Mutations in an antibody Fv designed against a Myxococcus ABM domain-containing protein

The target is an ABM domain-containing protein from Myxococcus, or possibly one domain of it: MAVMVMVKLRSQSEYDAVARELVRRGVTSTALLSHVSAATDEGFLVVDIWPSRQAWEQFVSSKLEPCMKAVPGIARPEVRIFEAYNVGWPGRMAEAEEQPQAH

The starting Fv, with its heavy (H:) and light (L:) chains each numbered sequentially, is: VH: QVQLQQPGAEVVKPGASVRLSCKASGYTITDYIMNWVKQRPGQGLEWIGNIDPDNGKTNHNEKFKSKATLTADTSSSTAYMQLSSLTSDDSAVYYCARQRWLSRAFAYWGQGTTLTVSS VL: DVQMTQSPASLSVSVGETVTITCRASENIKKKLAWYQQKQGKSPQLLVYAAIEVKAGVPSRFSGSGSGTQYSLKINSLQSEDFGSYYCQHVYKHPFTFGSGTKLEIK

Folding the sequences together gives this model.
Amino acid sequence: MAVMVMVKLRSQSEYDAVARELVRRGVTSTALLSHVSAATDEGFLVVDIWPSRQAWEQFVSSKLEPCMKAVPGIARPEVRIFEAYNVGWPGRMAEAEEQPQAH
Amino acid sequence: QVQLQQPGAEVVKPGASVRLSCKASGYTITDYIMNWVKQRPGQGLEWIGNIDPDNGKTNHNEKFKSKATLTADTSSSTAYMQLSSLTSDDSAVYYCARQRWLSRAFAYWGQGTTLTVSS
Amino acid sequence: DVQMTQSPASLSVSVGETVTITCRASENIKKKLAWYQQKQGKSPQLLVYAAIEVKAGVPSRFSGSGSGTQYSLKINSLQSEDFGSYYCQHVYKHPFTFGSGTKLEIK
């Protein structure tokens, strides 16, 4: 079951610091399906789609948490995880080769 | 693949000291805080304290501050807890547990060391 | 220090029943709360973190709720493998104290 993960950071600078640490540690690929981030009036919001809760938790444990711990002064973000009801592809409808993949 | 390995049992005499070990594998020990937990037979869980292996900083439950000394050896990926001046009240199972950074919850536990302080 | 008051201390229930275990903190712990299951002779296992987030692999019949000072673990449609002891723990500030535990027994 795919999950939507919401991560609320204090600022874009915190997001950028974590991103730099991921790059520095050679994190070049993940099981991530979609990644969106934006400034909000409450800070900086990340919305991810992952193929499963387990895929997210494995990425967190093996990659993300070590990076966050390494960023001086970083606040622990609020994280919410939701089972995805529907995952749409508005930008992909025109490019879909439509070979529905067997699962 | 994260594993915390502890010896299954230790038997010691009253008044002695013992050093319990927790060997971490499947991750870099300096990336996470290690916690220690006591459980006497038929009793609940008590938090003893923790250590950040990256800088050696410790925190203790005040009840255990003079009883337990927490250390880590990053070269062997092993956390240690030394218990001093042992009495029968120290007979218990002792767990090490790795703390998640984000939630601080203890997601990985060793299998525990049963410490018996023989009278 | 934050004190955790867990109730009930024990429950005798049948398979298929719904169980609720509660923990009260002596101050607002801002959802920094975890729930653990411990089966006889085994290490504790994390069930719920951040008060409401169910760990991957934990059956969907388990759920956490609460905020502020009051938190609950709910087990819907209890299964035979769910018997054992349950503990809450706050991880808001040191010391990270546990509740006293709830022993869940077969009726």

All structures and binding outcomes described here are computational predictions, not measurements.

The first design, L:Glu53Asn in CDR-L2, is expected to reduce affinity relative to the starting Fv. The original glutamate forms salt bridges with target Arg53 and Arg80, hydrogen bonds to the backbone of target Ile81 and rests against that residue. The variant cannot be placed reliably on the target, so its contacts are unknown. Asparagine is neutral and one methylene shorter, and may fail to reach these partners.

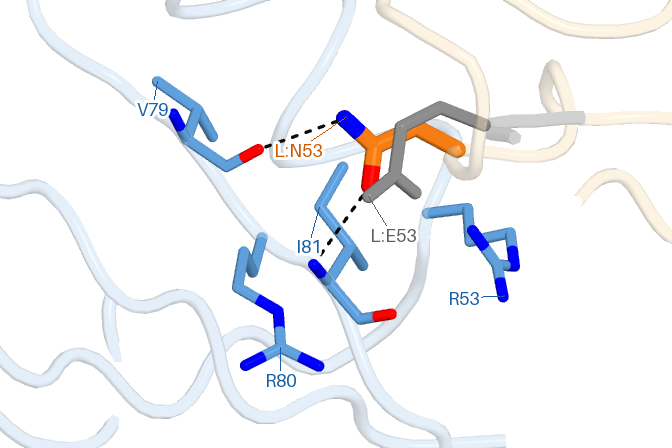
L:Glu53Asn is shown with target Arg53, Arg80 and Ile81, with the old side chain in gray, the new one in orange and target residues in blue. Here and below, any dashes link polar atoms that lie close in one sampled model; the text follows the consensus of the predictions, so the two can differ.

Combining H:Asp31Leu in CDR-H1 with L:Lys55Arg in CDR-L2 is predicted to diminish binding. H:Asp31 pairs with target Arg25 and lies against Pro66, whereas L:Lys55 only grazes target Arg53 and Glu57. Leucine cannot keep the salt bridge, which is a plausible cost, but the variant's position is uncertain and the two effects cannot be separated.

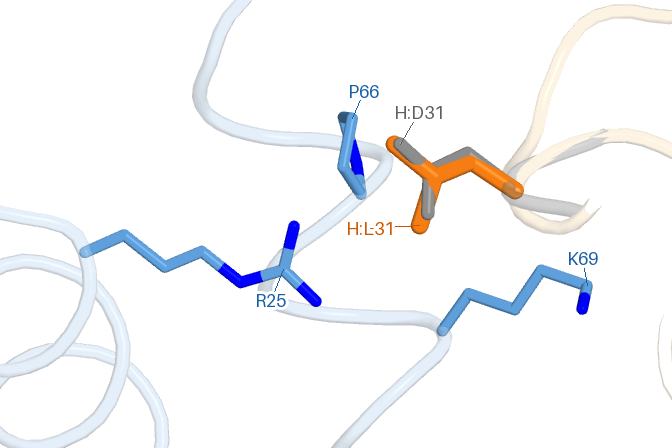
H:Asp31Leu is overlaid on the earlier complex near target Arg25, Pro66 and Lys69.

H:Arg104Lys, in CDR-H3, is expected to lower affinity. The arginine lies against target Arg76 even though both are positively charged. Flat guanidinium groups can stack on one another, so lysine may keep the repulsion while giving up the favorable contact. No dependable model of the variant complex is available to check this.

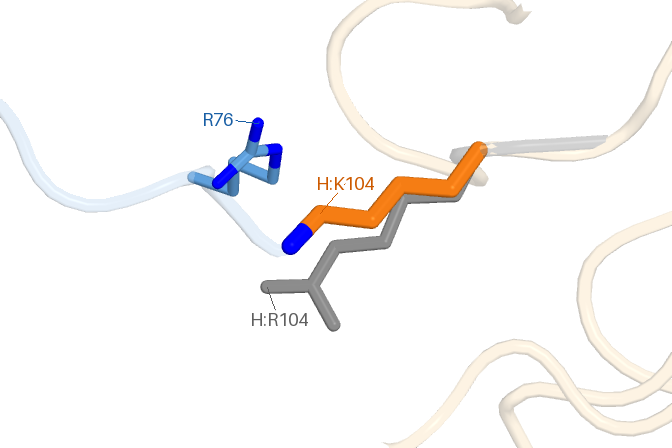
H:Arg104Lys is superimposed on the earlier complex beside target Arg76.

Binding is predicted to diminish with the framework mutation L:Tyr49Ile. The tyrosine hydrogen bonds to target Glu57, on a helix, and isoleucine has no side-chain group that could do the same. The variant's binding mode is unresolved, but the result suggests that this framework position is a working part of the interface.

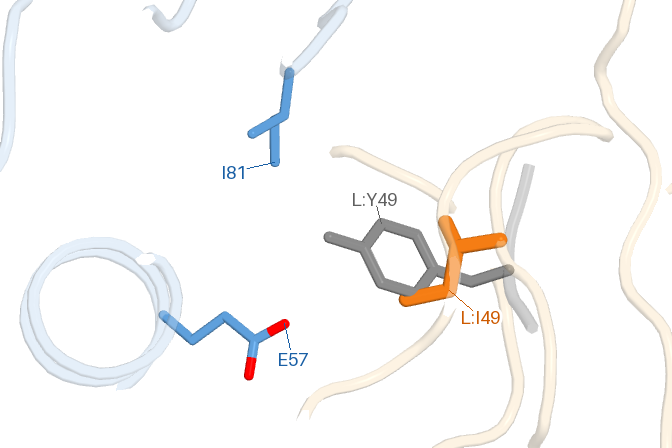
L:Tyr49Ile is shown with target Glu57 and Ile81.

The next design pairs H:Asp52Glu with H:Asp54Pro, both in CDR-H2, and is expected to reduce affinity. H:Asp52 forms a salt bridge with target Lys69, which H:Asp54 contacts only marginally. Glutamate keeps the charge but extends it farther, while proline removes a neighboring charge and constrains the loop. Either could be responsible, and the new contacts cannot be established.

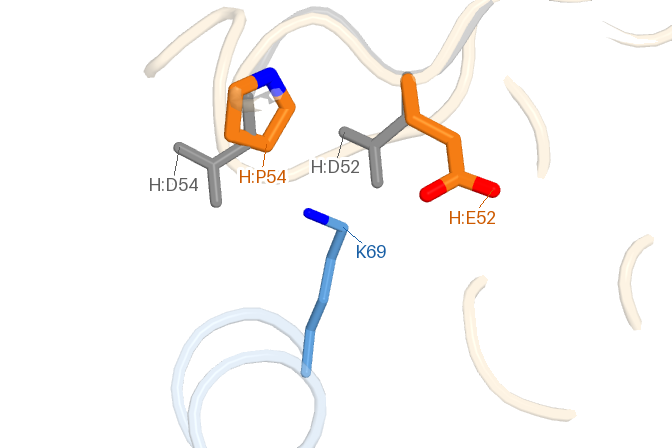
H:Asp52Glu and H:Asp54Pro are overlaid on the earlier complex near target Lys69.

H:Asp52Pro on its own is predicted to diminish binding. Proline offers no counter-charge to target Lys69 and restricts the backbone at the base of the loop. With no reliable placement of the variant, the lost salt bridge and a distorted CDR-H2 both remain possible causes.

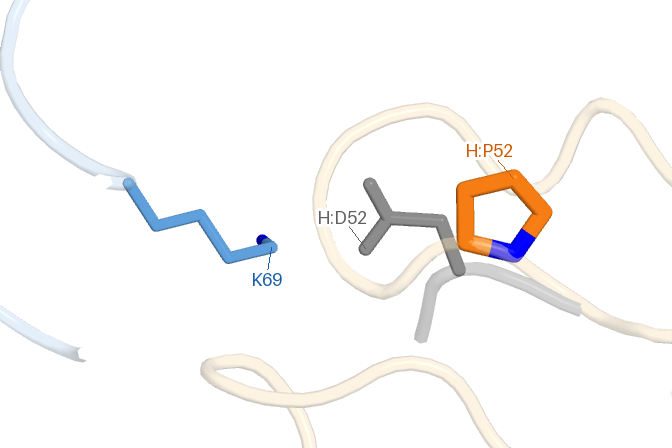
H:Asp52Pro appears on the earlier complex next to target Lys69.

Making H:Trp101His and H:Leu102Pro together in CDR-H3 is expected to weaken affinity. The tryptophan nestles against target Glu65, Met68, Lys69, Ile74, Arg76 and Pro77, and its backbone hydrogen bonds to Glu65 and Arg76. The leucine meets target Glu65, Met68, Pro77 and Val79, with its own backbone bond to Glu65. Histidine offers much less nonpolar surface, and proline lacks a backbone NH. The variant has no well-defined binding mode, and either mutation could have disrupted this closely fitted patch.

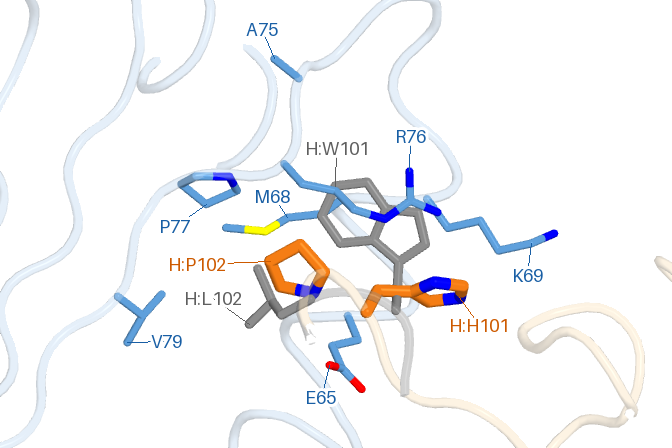
H:Trp101His and H:Leu102Pro are laid onto the earlier complex among target Glu65, Met68, Lys69, Arg76, Pro77 and Val79.

Reduced affinity is expected for H:Asp52Asn. Asparagine has nearly the size and shape of aspartate but cannot form a salt bridge with target Lys69. Although the variant's contacts are undetermined, a loss from so conservative a mutation suggests that the negative charge itself matters here.

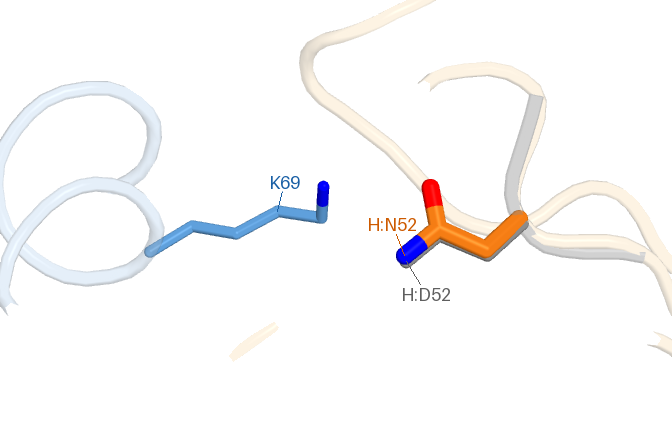
H:Asp52Asn is superimposed on the earlier complex with target Lys69.

H:Tyr32Trp, in CDR-H1, is predicted to diminish binding. The tyrosine hydrogen bonds to target Glu65 and the backbone of Ser61, and sits against Glu65 and Pro66. The larger indole may be hard to accommodate against this helical surface, or may present its hydrogen-bond donor in an unsuitable direction. The variant complex is too uncertain to distinguish these possibilities.

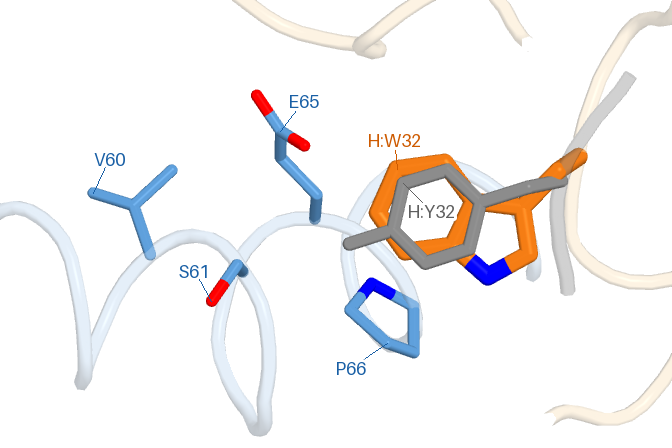
H:Tyr32Trp is shown with target Ser61, Glu65 and Pro66.

With L:Ile52Arg in CDR-L2, affinity is expected to fall. The isoleucine leans on Arg80, in a strand of the target. An arginine here would bring like charges together in place of a nonpolar contact, which may explain the loss, though the variant cannot be positioned with confidence.

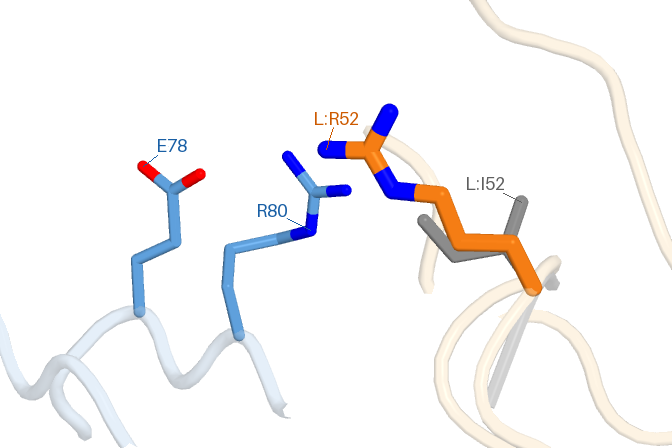
L:Ile52Arg is shown with target Glu78 and Arg80.

L:Glu53Gln is expected to enhance affinity. The salt bridges to target Arg53 and Arg80 give way to a hydrogen bond with Arg53. The side chain still rests on target Ile81, although the bond to its backbone is no longer seen, and nearby L:Ala56 loses its packing against target Glu57. Glutamine keeps the length that asparagine lacked, suggesting that reach and polarity matter more here than charge. The contacts do not explain why it surpasses glutamate. This design replaces the starting Fv as the running best.

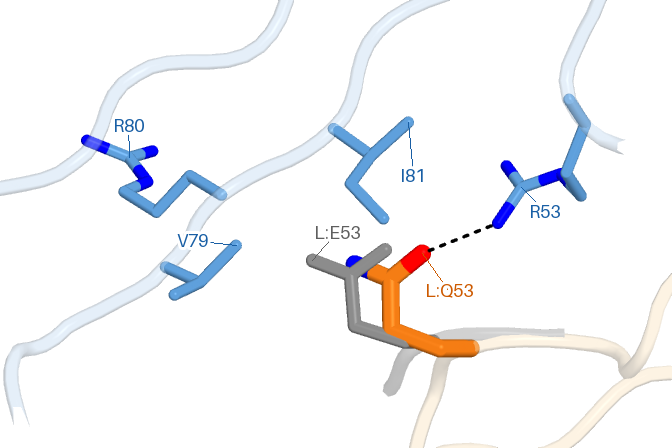
L:Glu53Gln is shown with target Arg53, Arg80 and Ile81.

Adding H:Tyr32His and the CDR-H3 mutation H:Phe106Leu to the running best is predicted to boost binding. Histidine keeps the hydrogen bond to the backbone of target Ser61 and the contact with Pro66, but gives up tyrosine's interactions with Glu65. H:Arg100 switches its salt bridge from target Glu57 to Glu65, and H:Arg98 loses its hydrogen bond to target Ser61. Neither residue at H:106 makes lasting contact with the target. The smaller ring may leave room for H:Arg100, or the leucine may adjust the loop indirectly, so neither mutation can be credited alone. Both are carried forward in the new running best.

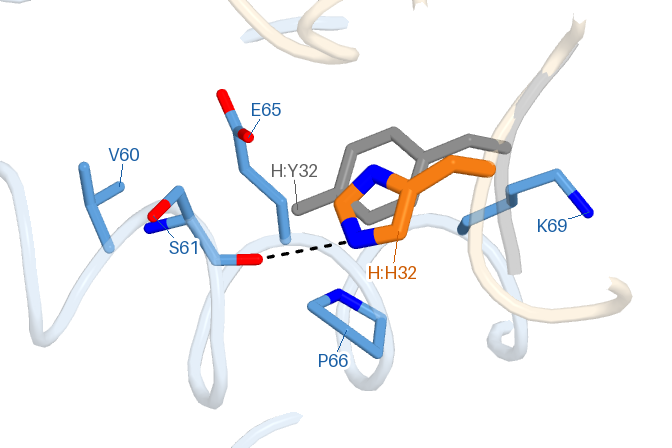
H:Tyr32His is shown with target Ser61, Glu65, Pro66 and Lys69.

A design carrying H:Asp52Phe and H:Arg104Val is expected to reduce affinity sharply. It removes both the salt bridge to target Lys69 and the arginine lying against target Arg76, and no credible binding mode emerges. Valine eliminates the like-charge pairing, but that evidently does not rescue the design. Each position has already proved sensitive, and their shares of this loss are unknown.

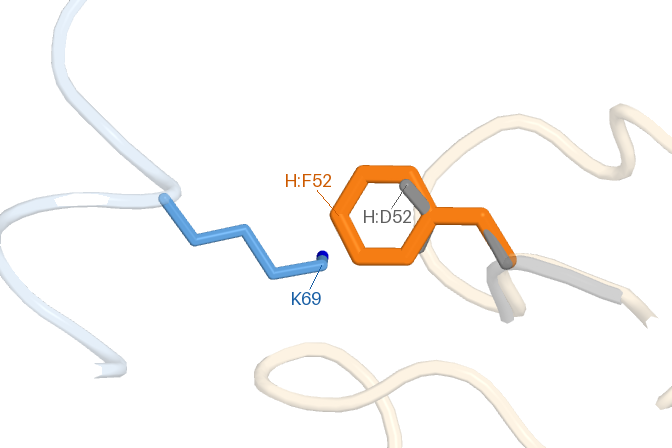
H:Asp52Phe is overlaid on the earlier complex beside target Lys69.

L:Gln53Leu is predicted to diminish binding greatly. Leucine could in principle keep the nonpolar contact with target Ile81, but it cannot reproduce glutamine's hydrogen bond to target Arg53. The variant's contacts are unresolved. Taken with the asparagine and glutamate results, this suggests that the position needs a side chain that is both long and polar.

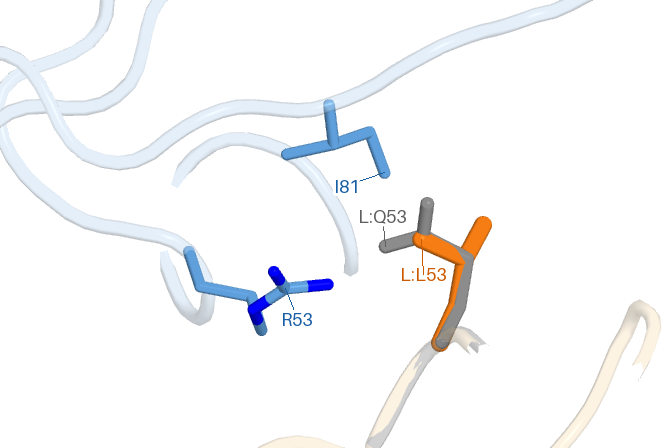
L:Gln53Leu is laid onto the earlier complex with target Arg53 and Ile81.

A large drop in affinity is expected from H:Asp31Trp combined with L:Ala56Asp in CDR-L2. Tryptophan replaces the partner of target Arg25 with a bulky, uncharged ring. The alanine sits against target Arg53 and Gln54 and hydrogen bonds through its backbone to Glu57, so aspartate could crowd the site or repel that glutamate. The variant cannot be placed reliably, and either mutation, or both, may be responsible.

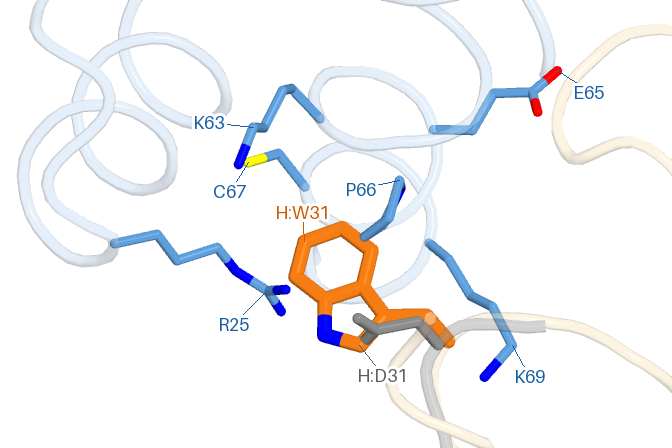
H:Asp31Trp is superimposed on the earlier complex near target Arg25, Glu65, Pro66 and Lys69.

H:Arg100Gln, in CDR-H3, is expected to enhance affinity. In the running best, the arginine lies against target Ser61 and Glu65 and forms a salt bridge with the latter. Glutamine only brushes these residues, while H:Arg98 regains its hydrogen bond to target Ser61. A smaller, neutral side chain may relieve crowding or repulsion near H:Arg98, outweighing the lost salt bridge. The mutation is kept, and this design becomes the running best.

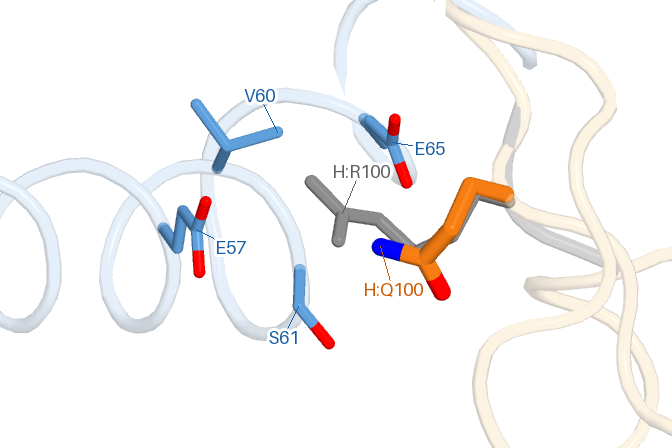
H:Arg100Gln is shown with target Glu57, Ser61 and Glu65.

H:Tyr108Phe, at the end of CDR-H3, is predicted to leave binding essentially unchanged. The tyrosine makes only a glancing contact with target Ser61, and phenylalanine makes no persistent contact, so the hydroxyl appears to contribute little. The running best retains tyrosine.

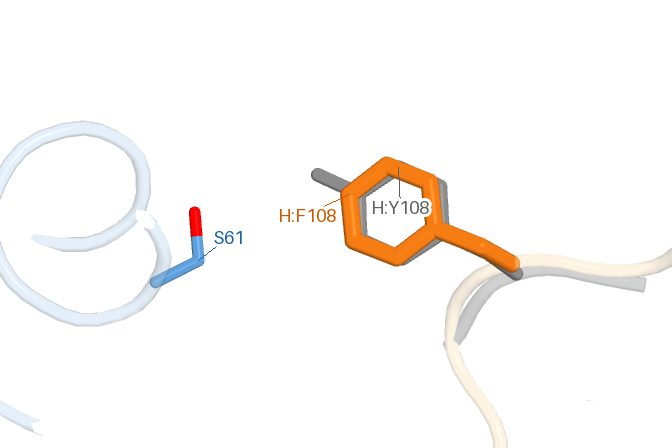
H:Tyr108Phe is shown with target Ser61.

H:Asp52Tyr is predicted to diminish binding substantially. The salt bridge with target Lys69 is no longer possible, and the variant has no trustworthy placement. A bulky ring with a hydroxyl appears unable to stand in for the compact carboxylate, consistent with the losses in every other design that replaces this aspartate.

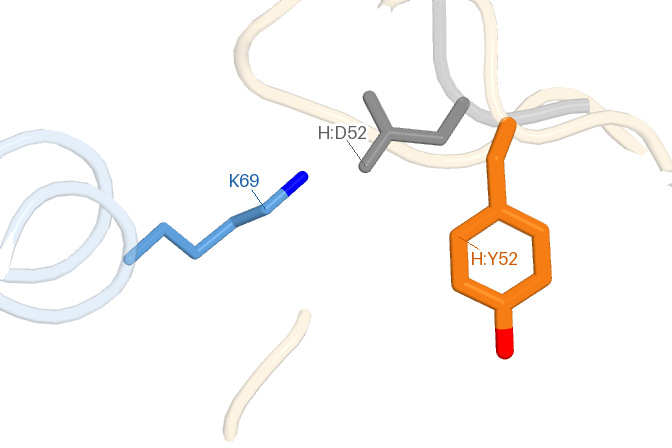
H:Asp52Tyr is overlaid on the earlier complex next to target Lys69.

The best design overall carries L:Glu53Gln, H:Tyr32His, H:Phe106Leu and H:Arg100Gln. It is expected to have much higher affinity than the starting Fv, although its interface is predicted with only moderate confidence. In this model, L:Gln53 hydrogen bonds to both target Arg53 and the backbone of Ile81.

Its sequence is: VH: QVQLQQPGAEVVKPGASVRLSCKASGYTITDHIMNWVKQRPGQGLEWIGNIDPDNGKTNHNEKFKSKATLTADTSSSTAYMQLSSLTSDDSAVYYCARQQWLSRALAYWGQGTTLTVSS VL: DVQMTQSPASLSVSVGETVTITCRASENIKKKLAWYQQKQGKSPQLLVYAAIQVKAGVPSRFSGSGSGTQYSLKINSLQSEDFGSYYCQHVYKHPFTFGSGTKLEIK

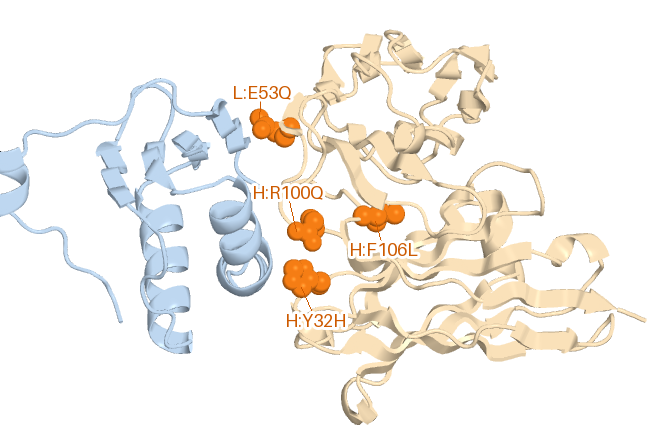
The final complex is shown with the target in pale blue, the binder in pale orange and side chains that differ from the start as orange spheres.

Against this target, the predictions favor an interface centered on large hydrophobic side chains at H:Trp101 and H:Leu102. These cover the patch around target Met68 and Pro77 while their backbone bonds to target Glu65, although they were only mutated together. Around that center, the favored residues are a short acid at H:52 for target Lys69 and arginine at H:104 against target Arg76. Aspartate at H:31 for target Arg25 is also supported, though only by paired mutations. Near target Ser61, the models prefer neutral glutamine at H:100, with H:Arg98 supplying a hydrogen bond, and histidine at H:32 when accompanied by H:Leu106.

On the light chain, the predictions favor tyrosine at L:49 for target Glu57, a long, neutral, polar side chain at L:53 between target Arg53 and Ile81, and, more tentatively, a small residue at L:56. They disfavor replacing H:Asp52, enlarging H:32 to tryptophan, placing a positive charge at L:52 beside target Arg80, and making L:53 shorter or nonpolar. Salt bridges need to be judged individually: the one to target Lys69 appears important, whereas those made by L:Glu53 and H:Arg100 can be traded for glutamine with a predicted gain in binding.